# Study Guide: Mutations in a Minibinder for an HTH cro/C1-Type Domain

The target is an HTH cro/C1-type domain-containing protein from Bacteroidota.

Target sequence: MDERIVKIAERVRQLRKEKGYVSYDYFAWENKIPRVQYWRMEKGTNFTIKNLLRILDAHDMTLKEFFEGIED

Starting minibinder, the first baseline: SRRKKMIRFLRKLLREFAADYGFDDAVVEEALAEALAEFGVIDDADDDDDDDDDDDVDADDVDNSNLFLYILFKAVRIIKKKA

Every structure and binding effect described here is computed, not measured.

## Y70K

Binder residue Tyr70, in helix 3, lies against the target's Asp2 and Ile5. What happens when a long, positively charged lysine replaces the aromatic ring?

Result: The mutant is more likely to bind, by the model, and becomes the new baseline. Lys70 touches the same two residues, so the contact list alone does not explain the gain. Lysine's positive charge near the negative Asp2 is a plausible reason.

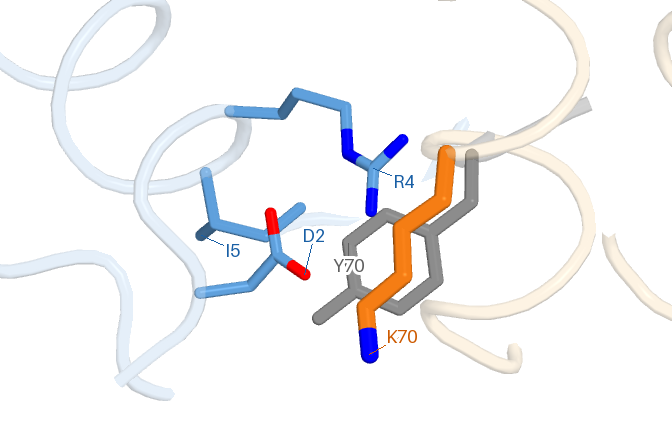
Close-up of Y70K with target residues Asp2, Arg4 and Ile5; the old side chain is gray, the new one orange and the target blue. Only one of the repeated predictions is pictured each time, with dashes for its possible hydrogen bonds; the text follows the consensus of the predictions, so the two can differ.

## E30S and D58T

Glu30 in helix 2 and Asp58 in the loop before helix 3 are both acidic, and neither has a steady contact with the target. Does swapping them for small, uncharged, polar residues matter?

Result: Predicted binding is essentially unchanged, and the baseline stays as it was. Ser30 and Thr58 find no steady target contact either, which probably accounts for the flat result.

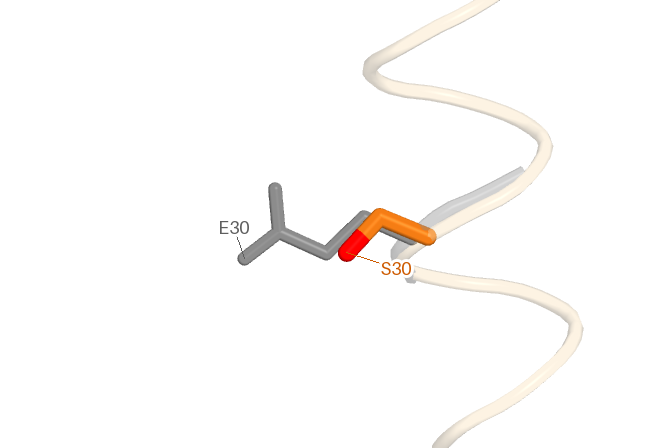
Close-up of E30S, where no target residue is close enough to be drawn.

## L13Y

Leu13, in helix 1, rests against the target's Leu53. Can a larger aromatic residue with a polar hydroxyl take its place?

Result: This mutation is predicted to impair binding severely, so the baseline keeps Leu13. The model offers no trustworthy pose for the mutant, leaving no new contacts to read. Tyrosine's extra bulk may be hard to fit among the side chains present in this baseline.

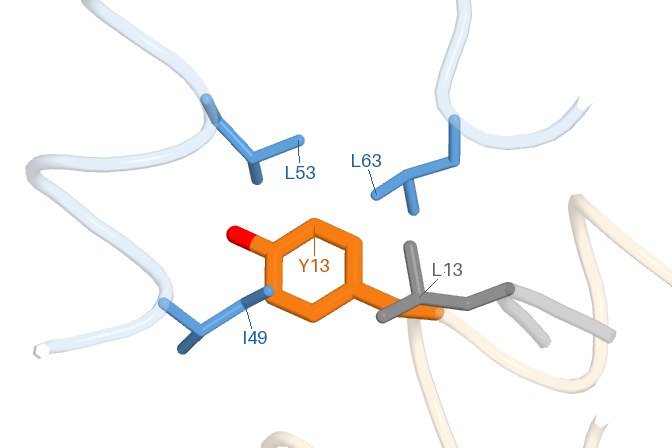
Close-up of L13Y with target residues Ile49, Leu53 and Leu63.

## Y21F and F73R

Tyr21 in helix 1 touches the target's Lys64. Phe73 in helix 3 sits among Arg4, Lys7, Ile8, Phe67 and Ile70. What if Tyr21 loses its hydroxyl while Phe73 becomes a charged arginine?

Result: Predicted binding is far weaker, and neither mutation is kept. With no reliable pose, the contacts cannot say why. Arginine would bring positive charge toward Arg4 and Lys7, a likely problem, but the pair does not separate its effect from that of Y21F.

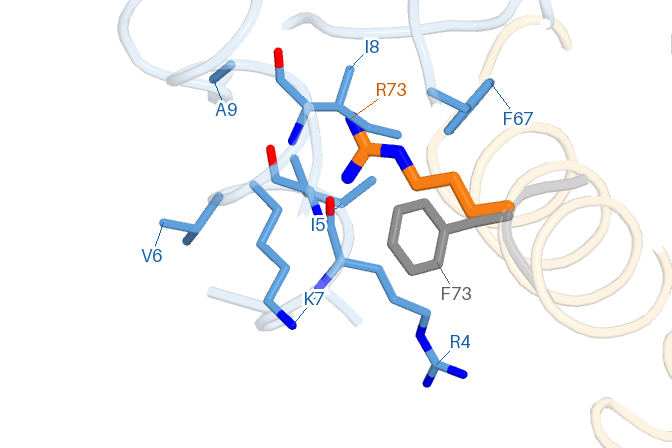
Close-up of F73R, laid onto the earlier design's pose, with target residues including Arg4, Lys7, Ile8 and Phe67.

## S65Q and K74D

At the start of helix 3, Ser65 makes only marginal contact with the target's Thr48. Further along, Lys74 has no steady contact. How does the mutant fare with a longer polar side chain at 65 and a reversed charge at 74?

Result: The mutant is predicted to improve binding, and both mutations join the baseline. Gln65 now rests firmly against Thr48, and Asp74 forms a salt bridge with Arg4. Lys70 also reaches Arg4, while Phe39 lets go of it and Arg77 loses a salt bridge with Asp72. The new pairing of opposite charges probably helps, though the two mutations are not tested apart.

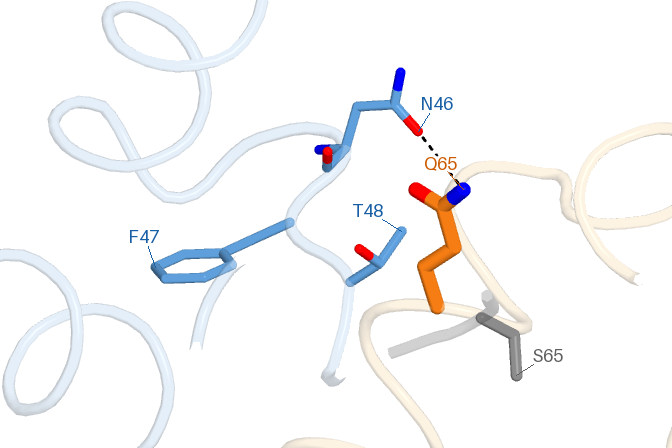
Close-up of S65Q with target residues Asn46, Phe47 and Thr48.

## F17Y and L72D

Phe17 in helix 1 touches the target's Leu63 and Lys64, and Leu72 in helix 3 lies against Phe67. Can the first accept a hydroxyl and the second a negative charge?

Result: By the model, this mutant is much less likely to bind, and the baseline is unchanged. No dependable pose emerges. Placing a charged aspartate against greasy Phe67 is a reasonable suspect, but F17Y comes with it and could share the blame.

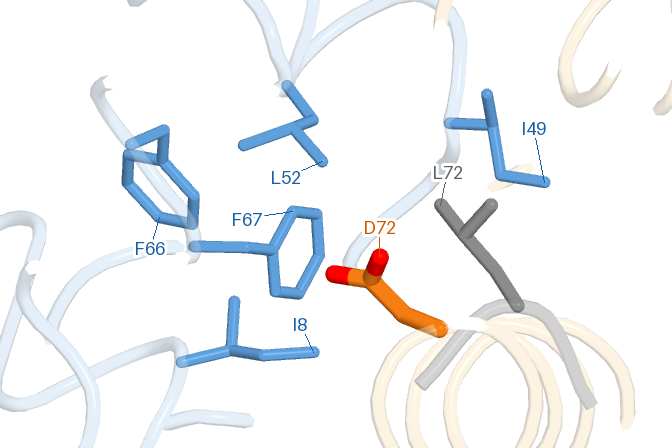
Close-up of L72D, laid onto the earlier design's pose, with target residues including Ile8, Ile49, Leu52 and Phe67.

## L69V and D74S

Leu69 in helix 3 nestles among the target's Ile5, Ile8, Phe47 and Ile49, while Asp74 holds its salt bridge with Arg4. What follows from trimming the first and removing the charge of the second?

Result: Predicted binding barely moves, and the baseline keeps Leu69 and Asp74. Val69 loses Ile8 but gains Thr48, and Ser74 keeps a hydrogen bond to Arg4. Elsewhere, Asn66 gains hydrogen bonds to the backbone of Gly44 and Phe47, while Leu13 and Gln65 lose contacts. These gains and losses may roughly cancel.

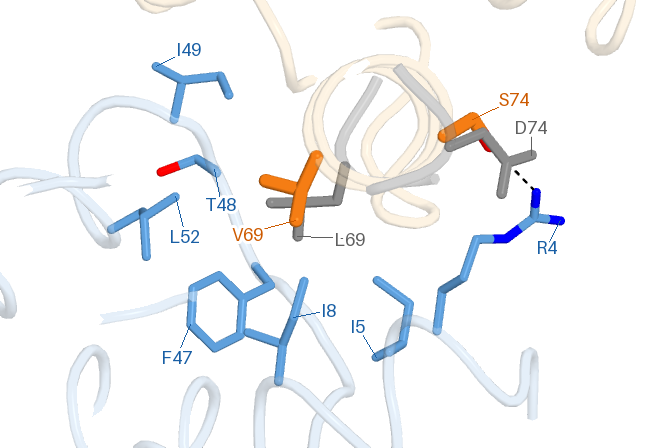
Close-up of L69V and D74S with target residues including Arg4, Ile5, Phe47 and Ile49.

## R77K

Arg77, in helix 3, touches the target's Asp72 but also sits near Arg4, which carries the same charge. Does the other common basic residue do any better?

Result: The model sees no real difference, so Arg77 stays in the baseline. Lys77 still touches Asp72 and is no longer listed close to Arg4. Keeping the positive charge beside Asp72 probably explains the similar outcome.

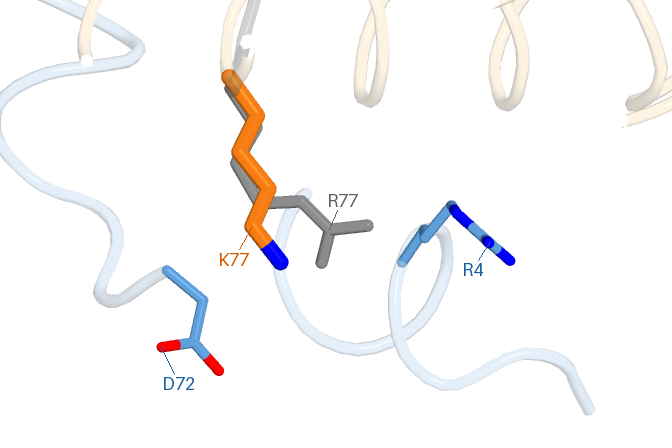
Close-up of R77K with target residues Arg4 and Asp72.

## F17I

Phe17 still touches the target's Leu63 and Lys64. What does a smaller, non-aromatic but equally greasy side chain do here?

Result: Predicted binding is stronger, and Ile17 enters the baseline. It touches the same two residues. Around it, Tyr21 gains Glu68, Phe73 gains Asp72 and Lys80 gains Phe67. The smaller side chain may let its surroundings settle better, although the contacts do not prove this.

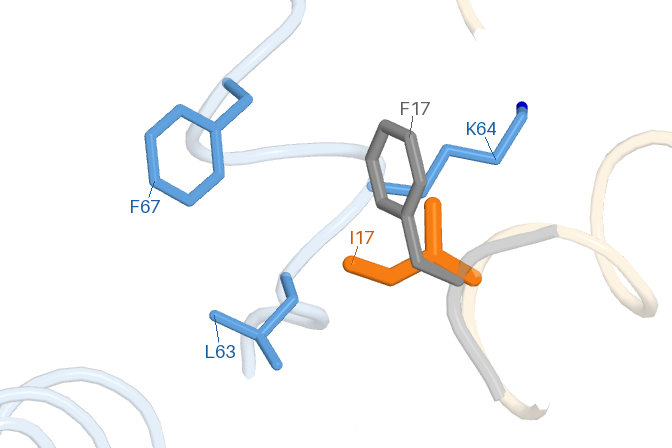
Close-up of F17I with target residues Leu63, Lys64 and Phe67.

## F9Y

Phe9, in helix 1, lies against the target's Ile49. Does adding a hydroxyl to its ring change anything?

Result: The mutant is predicted to bind about as well as the baseline, which keeps Phe9. Tyr9 makes the same contact with Ile49. Retaining the aromatic ring is probably enough to preserve it.

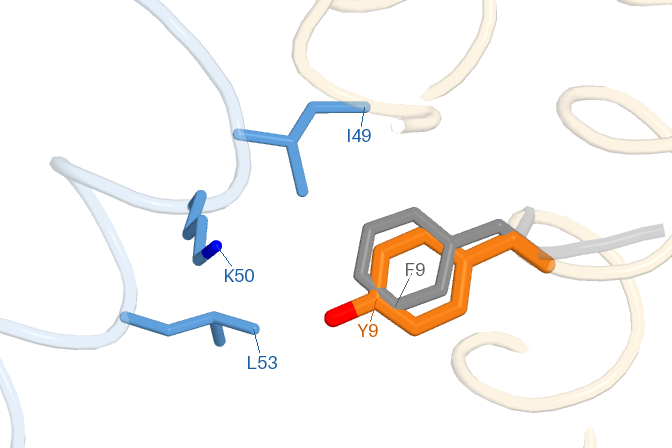
Close-up of F9Y with target residues Ile49, Lys50 and Leu53.

## F73Y

Phe73 now touches the target's Arg4, Lys7, Ile8, Phe67, Ile70 and Asp72. Can this crowded position take a hydroxyl?

Result: Predicted binding holds steady, and the baseline is not replaced. Tyr73 keeps all six contacts, and Arg77 is no longer listed close to Arg4. The shared aromatic ring likely explains why so little changes.

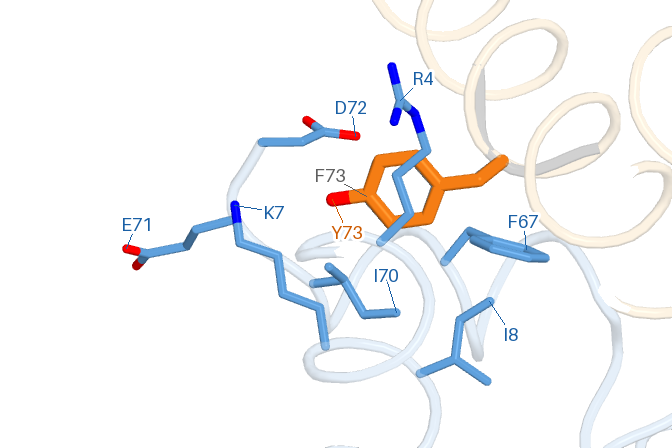
Close-up of F73Y with target residues including Arg4, Lys7, Ile8, Phe67 and Asp72.

## L13Y and D20E

In the current baseline, Leu13 touches the target's Leu63, and Asp20, also in helix 1, touches Lys64. What if tyrosine is placed at 13 again, now beside Ile17, and the acid at 20 is lengthened?

Result: This mutant is more likely to bind, by the model, and both mutations are carried forward. Tyr13 reaches Ile49, Leu53 and Leu63, while Glu20 touches Lys64 and hydrogen-bonds to Thr62. Gln65 also gains a hydrogen bond to the backbone of Ile49, though Phe9 loses its contact there. The larger ring and longer acid plausibly extend the interface. Tyr13 fared badly in an earlier baseline, so its value seems to depend on context; whether Ile17, Glu20 or something else makes the difference is not isolated.

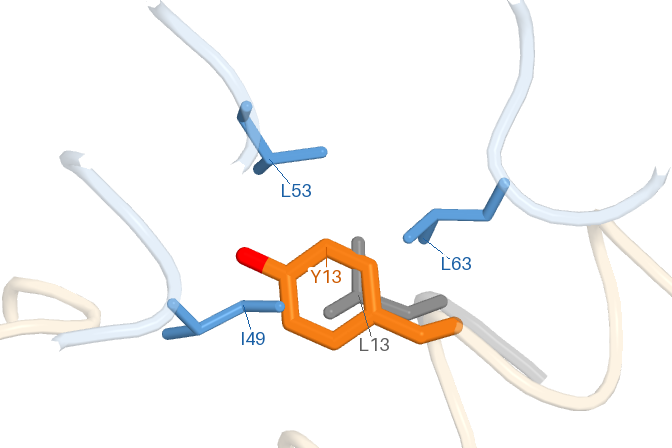
Close-up of L13Y with target residues Ile49, Leu53 and Leu63.

## R77I and K80F

Arg77 touches the target's Asp72. Lys80, near the end of helix 3, forms a salt bridge with Asp72, hydrogen-bonds to the backbone of Phe67 and Ile70, and touches the Phe67 side chain. Can greasy residues replace both positive charges?

Result: Predicted binding is much weaker, and the baseline stands. Ile77 has no steady contact, and Phe80 touches only Phe67 and Glu68. Losing the positive charges near Asp72, along with the hydrogen bonds, is the likely cost, shared between the two mutations.

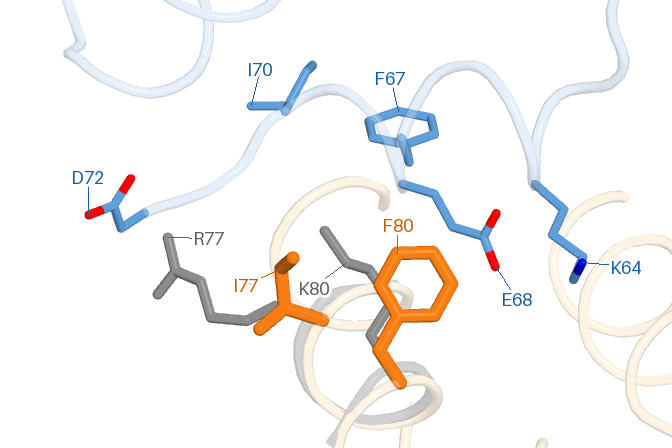
Close-up of R77I and K80F with target residues Lys64, Phe67, Glu68, Ile70 and Asp72.

## D47A and K80R

Asp47, in the long acidic loop, has no steady target contact, while Lys80 has the rich set just described. What happens if the first loses its charge and the second becomes arginine?

Result: The pair is predicted to impair binding, so neither is adopted. Ala47 remains without contact. Arg80 keeps the backbone hydrogen bonds and touches Glu68, but loses the salt bridge with Asp72 and the contact with Phe67. Those losses may matter, though D47A cannot be ruled out as a contributor.

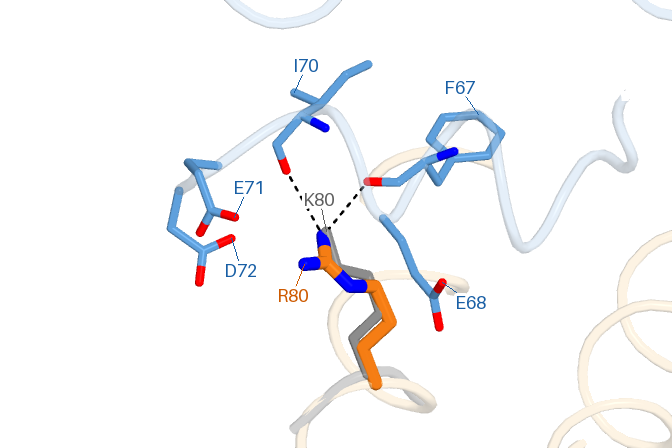
Close-up of K80R with target residues Phe67, Glu68, Ile70, Glu71 and Asp72.

## Y13D and R77Y

Tyr13 touches the target's Ile49, Leu53 and Leu63; Arg77 touches Asp72. How does the interface respond to a small acid at 13 and an aromatic ring at 77?

Result: By the model, binding is far less likely, and the baseline is kept. No pose can be trusted. A charged aspartate suits a greasy trio poorly, and R77Y removes a positive charge near Asp72; the pair does not show which matters more.

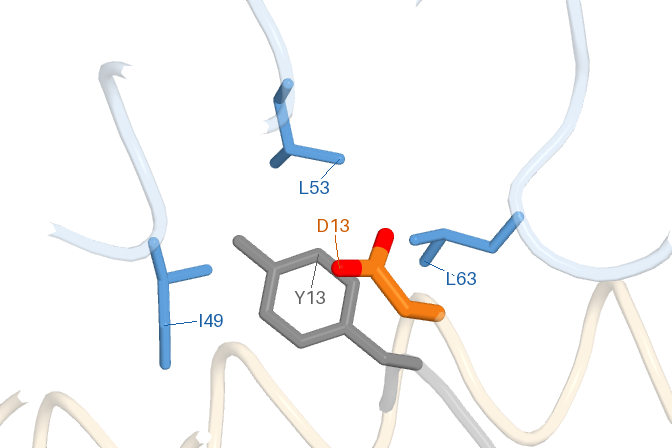
Close-up of Y13D with target residues Ile49, Leu53 and Leu63.

## Q65I and F73Y

Gln65 touches the target's Thr48 and hydrogen-bonds to the backbone of Ile49. Phe73 keeps its six contacts. Is a greasy residue at 65 useful when paired with tyrosine at 73?

Result: Predicted binding is weaker, and the baseline does not change. Ile65 touches Phe47 and Ile49 but cannot make the side-chain hydrogen bond. Tyr73 loses Asp72, and Asp58 loses a salt bridge with Lys50. F73Y alone was neutral in an earlier baseline, which casts suspicion on Q65I without proving it.

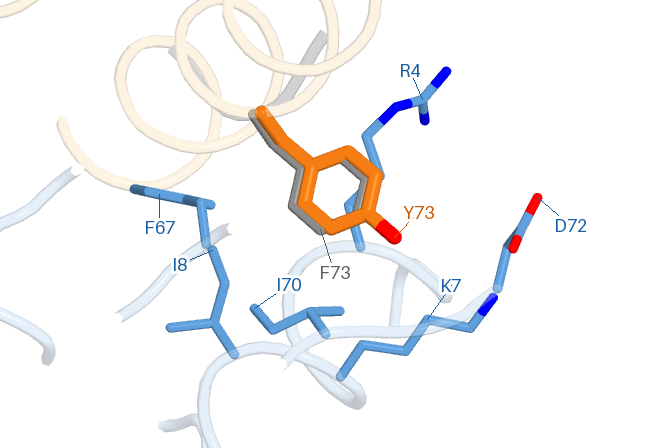
Close-up of F73Y with target residues Arg4, Lys7, Ile8, Phe67, Ile70 and Asp72.

## F39Y and V76W

Phe39, in helix 2, only grazes the target's Arg4, while Val76 in helix 3 lies against Phe67. Do a hydroxyl at 39 and a much larger ring system at 76 help?

Result: The mutant is less likely to bind, by the model, and is set aside. Yet Tyr39 hydrogen-bonds to Arg4, and Trp76 touches Phe67, Glu68 and Glu71. Meanwhile, Phe73 loses Lys7 and Asp72, and Asp60 loses Lys50. Tryptophan's bulk may disturb its neighbors, but the pair leaves this unsettled.

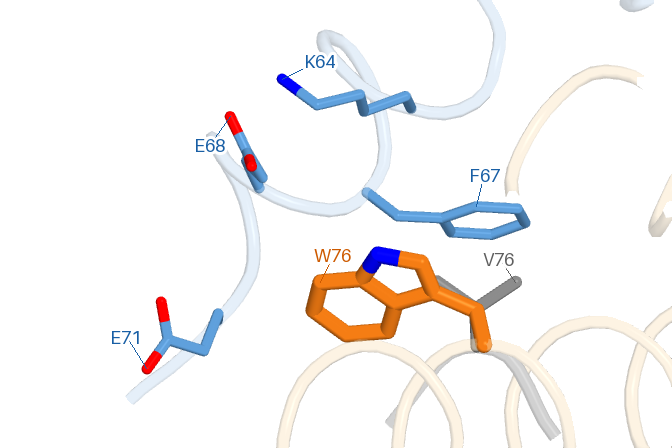
Close-up of V76W with target residues Lys64, Phe67, Glu68 and Glu71.

## D53E

Asp53, in the acidic loop, has no steady target contact. Does a slightly longer acid make one?

Result: Predicted binding is about the same, and the baseline keeps Asp53. Glu53 finds no steady contact either, consistent with a position that has little direct role.

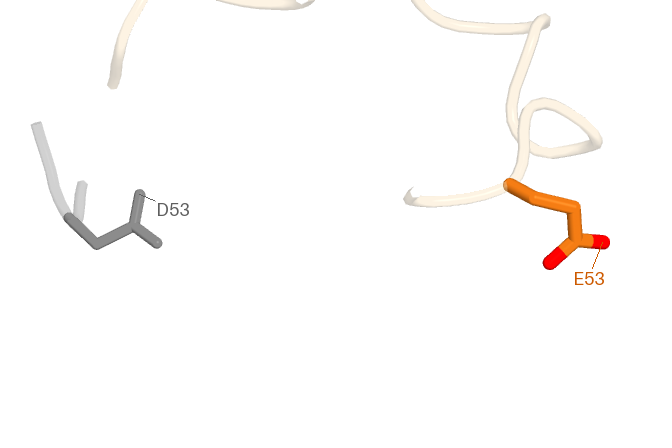
Close-up of D53E, with the old binder laid onto the new pose and no target residue close enough to be drawn.

## The Overall Best Design

The best design is the baseline carrying Y70K, S65Q, K74D, F17I, L13Y and D20E. Its predicted binding is far stronger than the starting design's.

Final sequence: SRRKKMIRFLRKYLREIAAEYGFDDAVVEEALAEALAEFGVIDDADDDDDDDDDDDVDADDVDNQNLFLKILFDAVRIIKKKA

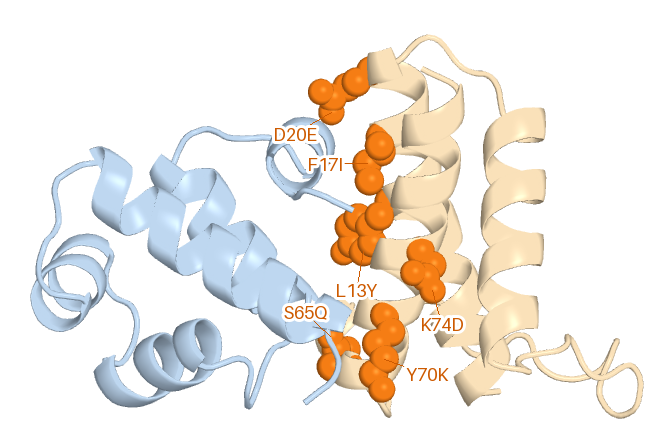
The whole final complex, with the target pale blue, the binder pale orange and the side chains that differ from the start as orange spheres.

## What This Target Wants from a Binder

The predictions favor a greasy core edged with well-placed charges. On helix 1, position 13 can use tyrosine against Ile49, Leu53 and Leu63, but only in a suitable context. Position 17 favors compact isoleucine over phenylalanine, and glutamate at 20 can reach Thr62 and Lys64.

On helix 3, position 73 wants an aromatic ring: tyrosine alone matches phenylalanine, while arginine appears in a failed pair. Leu72 and Val76 meet Phe67; a charge at 72 or great bulk at 76 looks risky, though both were tested only in pairs. Gln65 offers polar contacts that isoleucine cannot fully replace.

Charge should complement the target. Lysine suits 70, near Asp2, and aspartate at 74 pairs with Arg4, although serine there, alongside L69V, costs little. Near Asp72, position 77 accepts arginine or lysine, and Lys80 is best left alone: both pairs that alter it do worse.

Avoid placing acids against the greasy patch or stripping positive charge from around Asp72. Expect little from changes at positions without target contact, such as 30 and 53.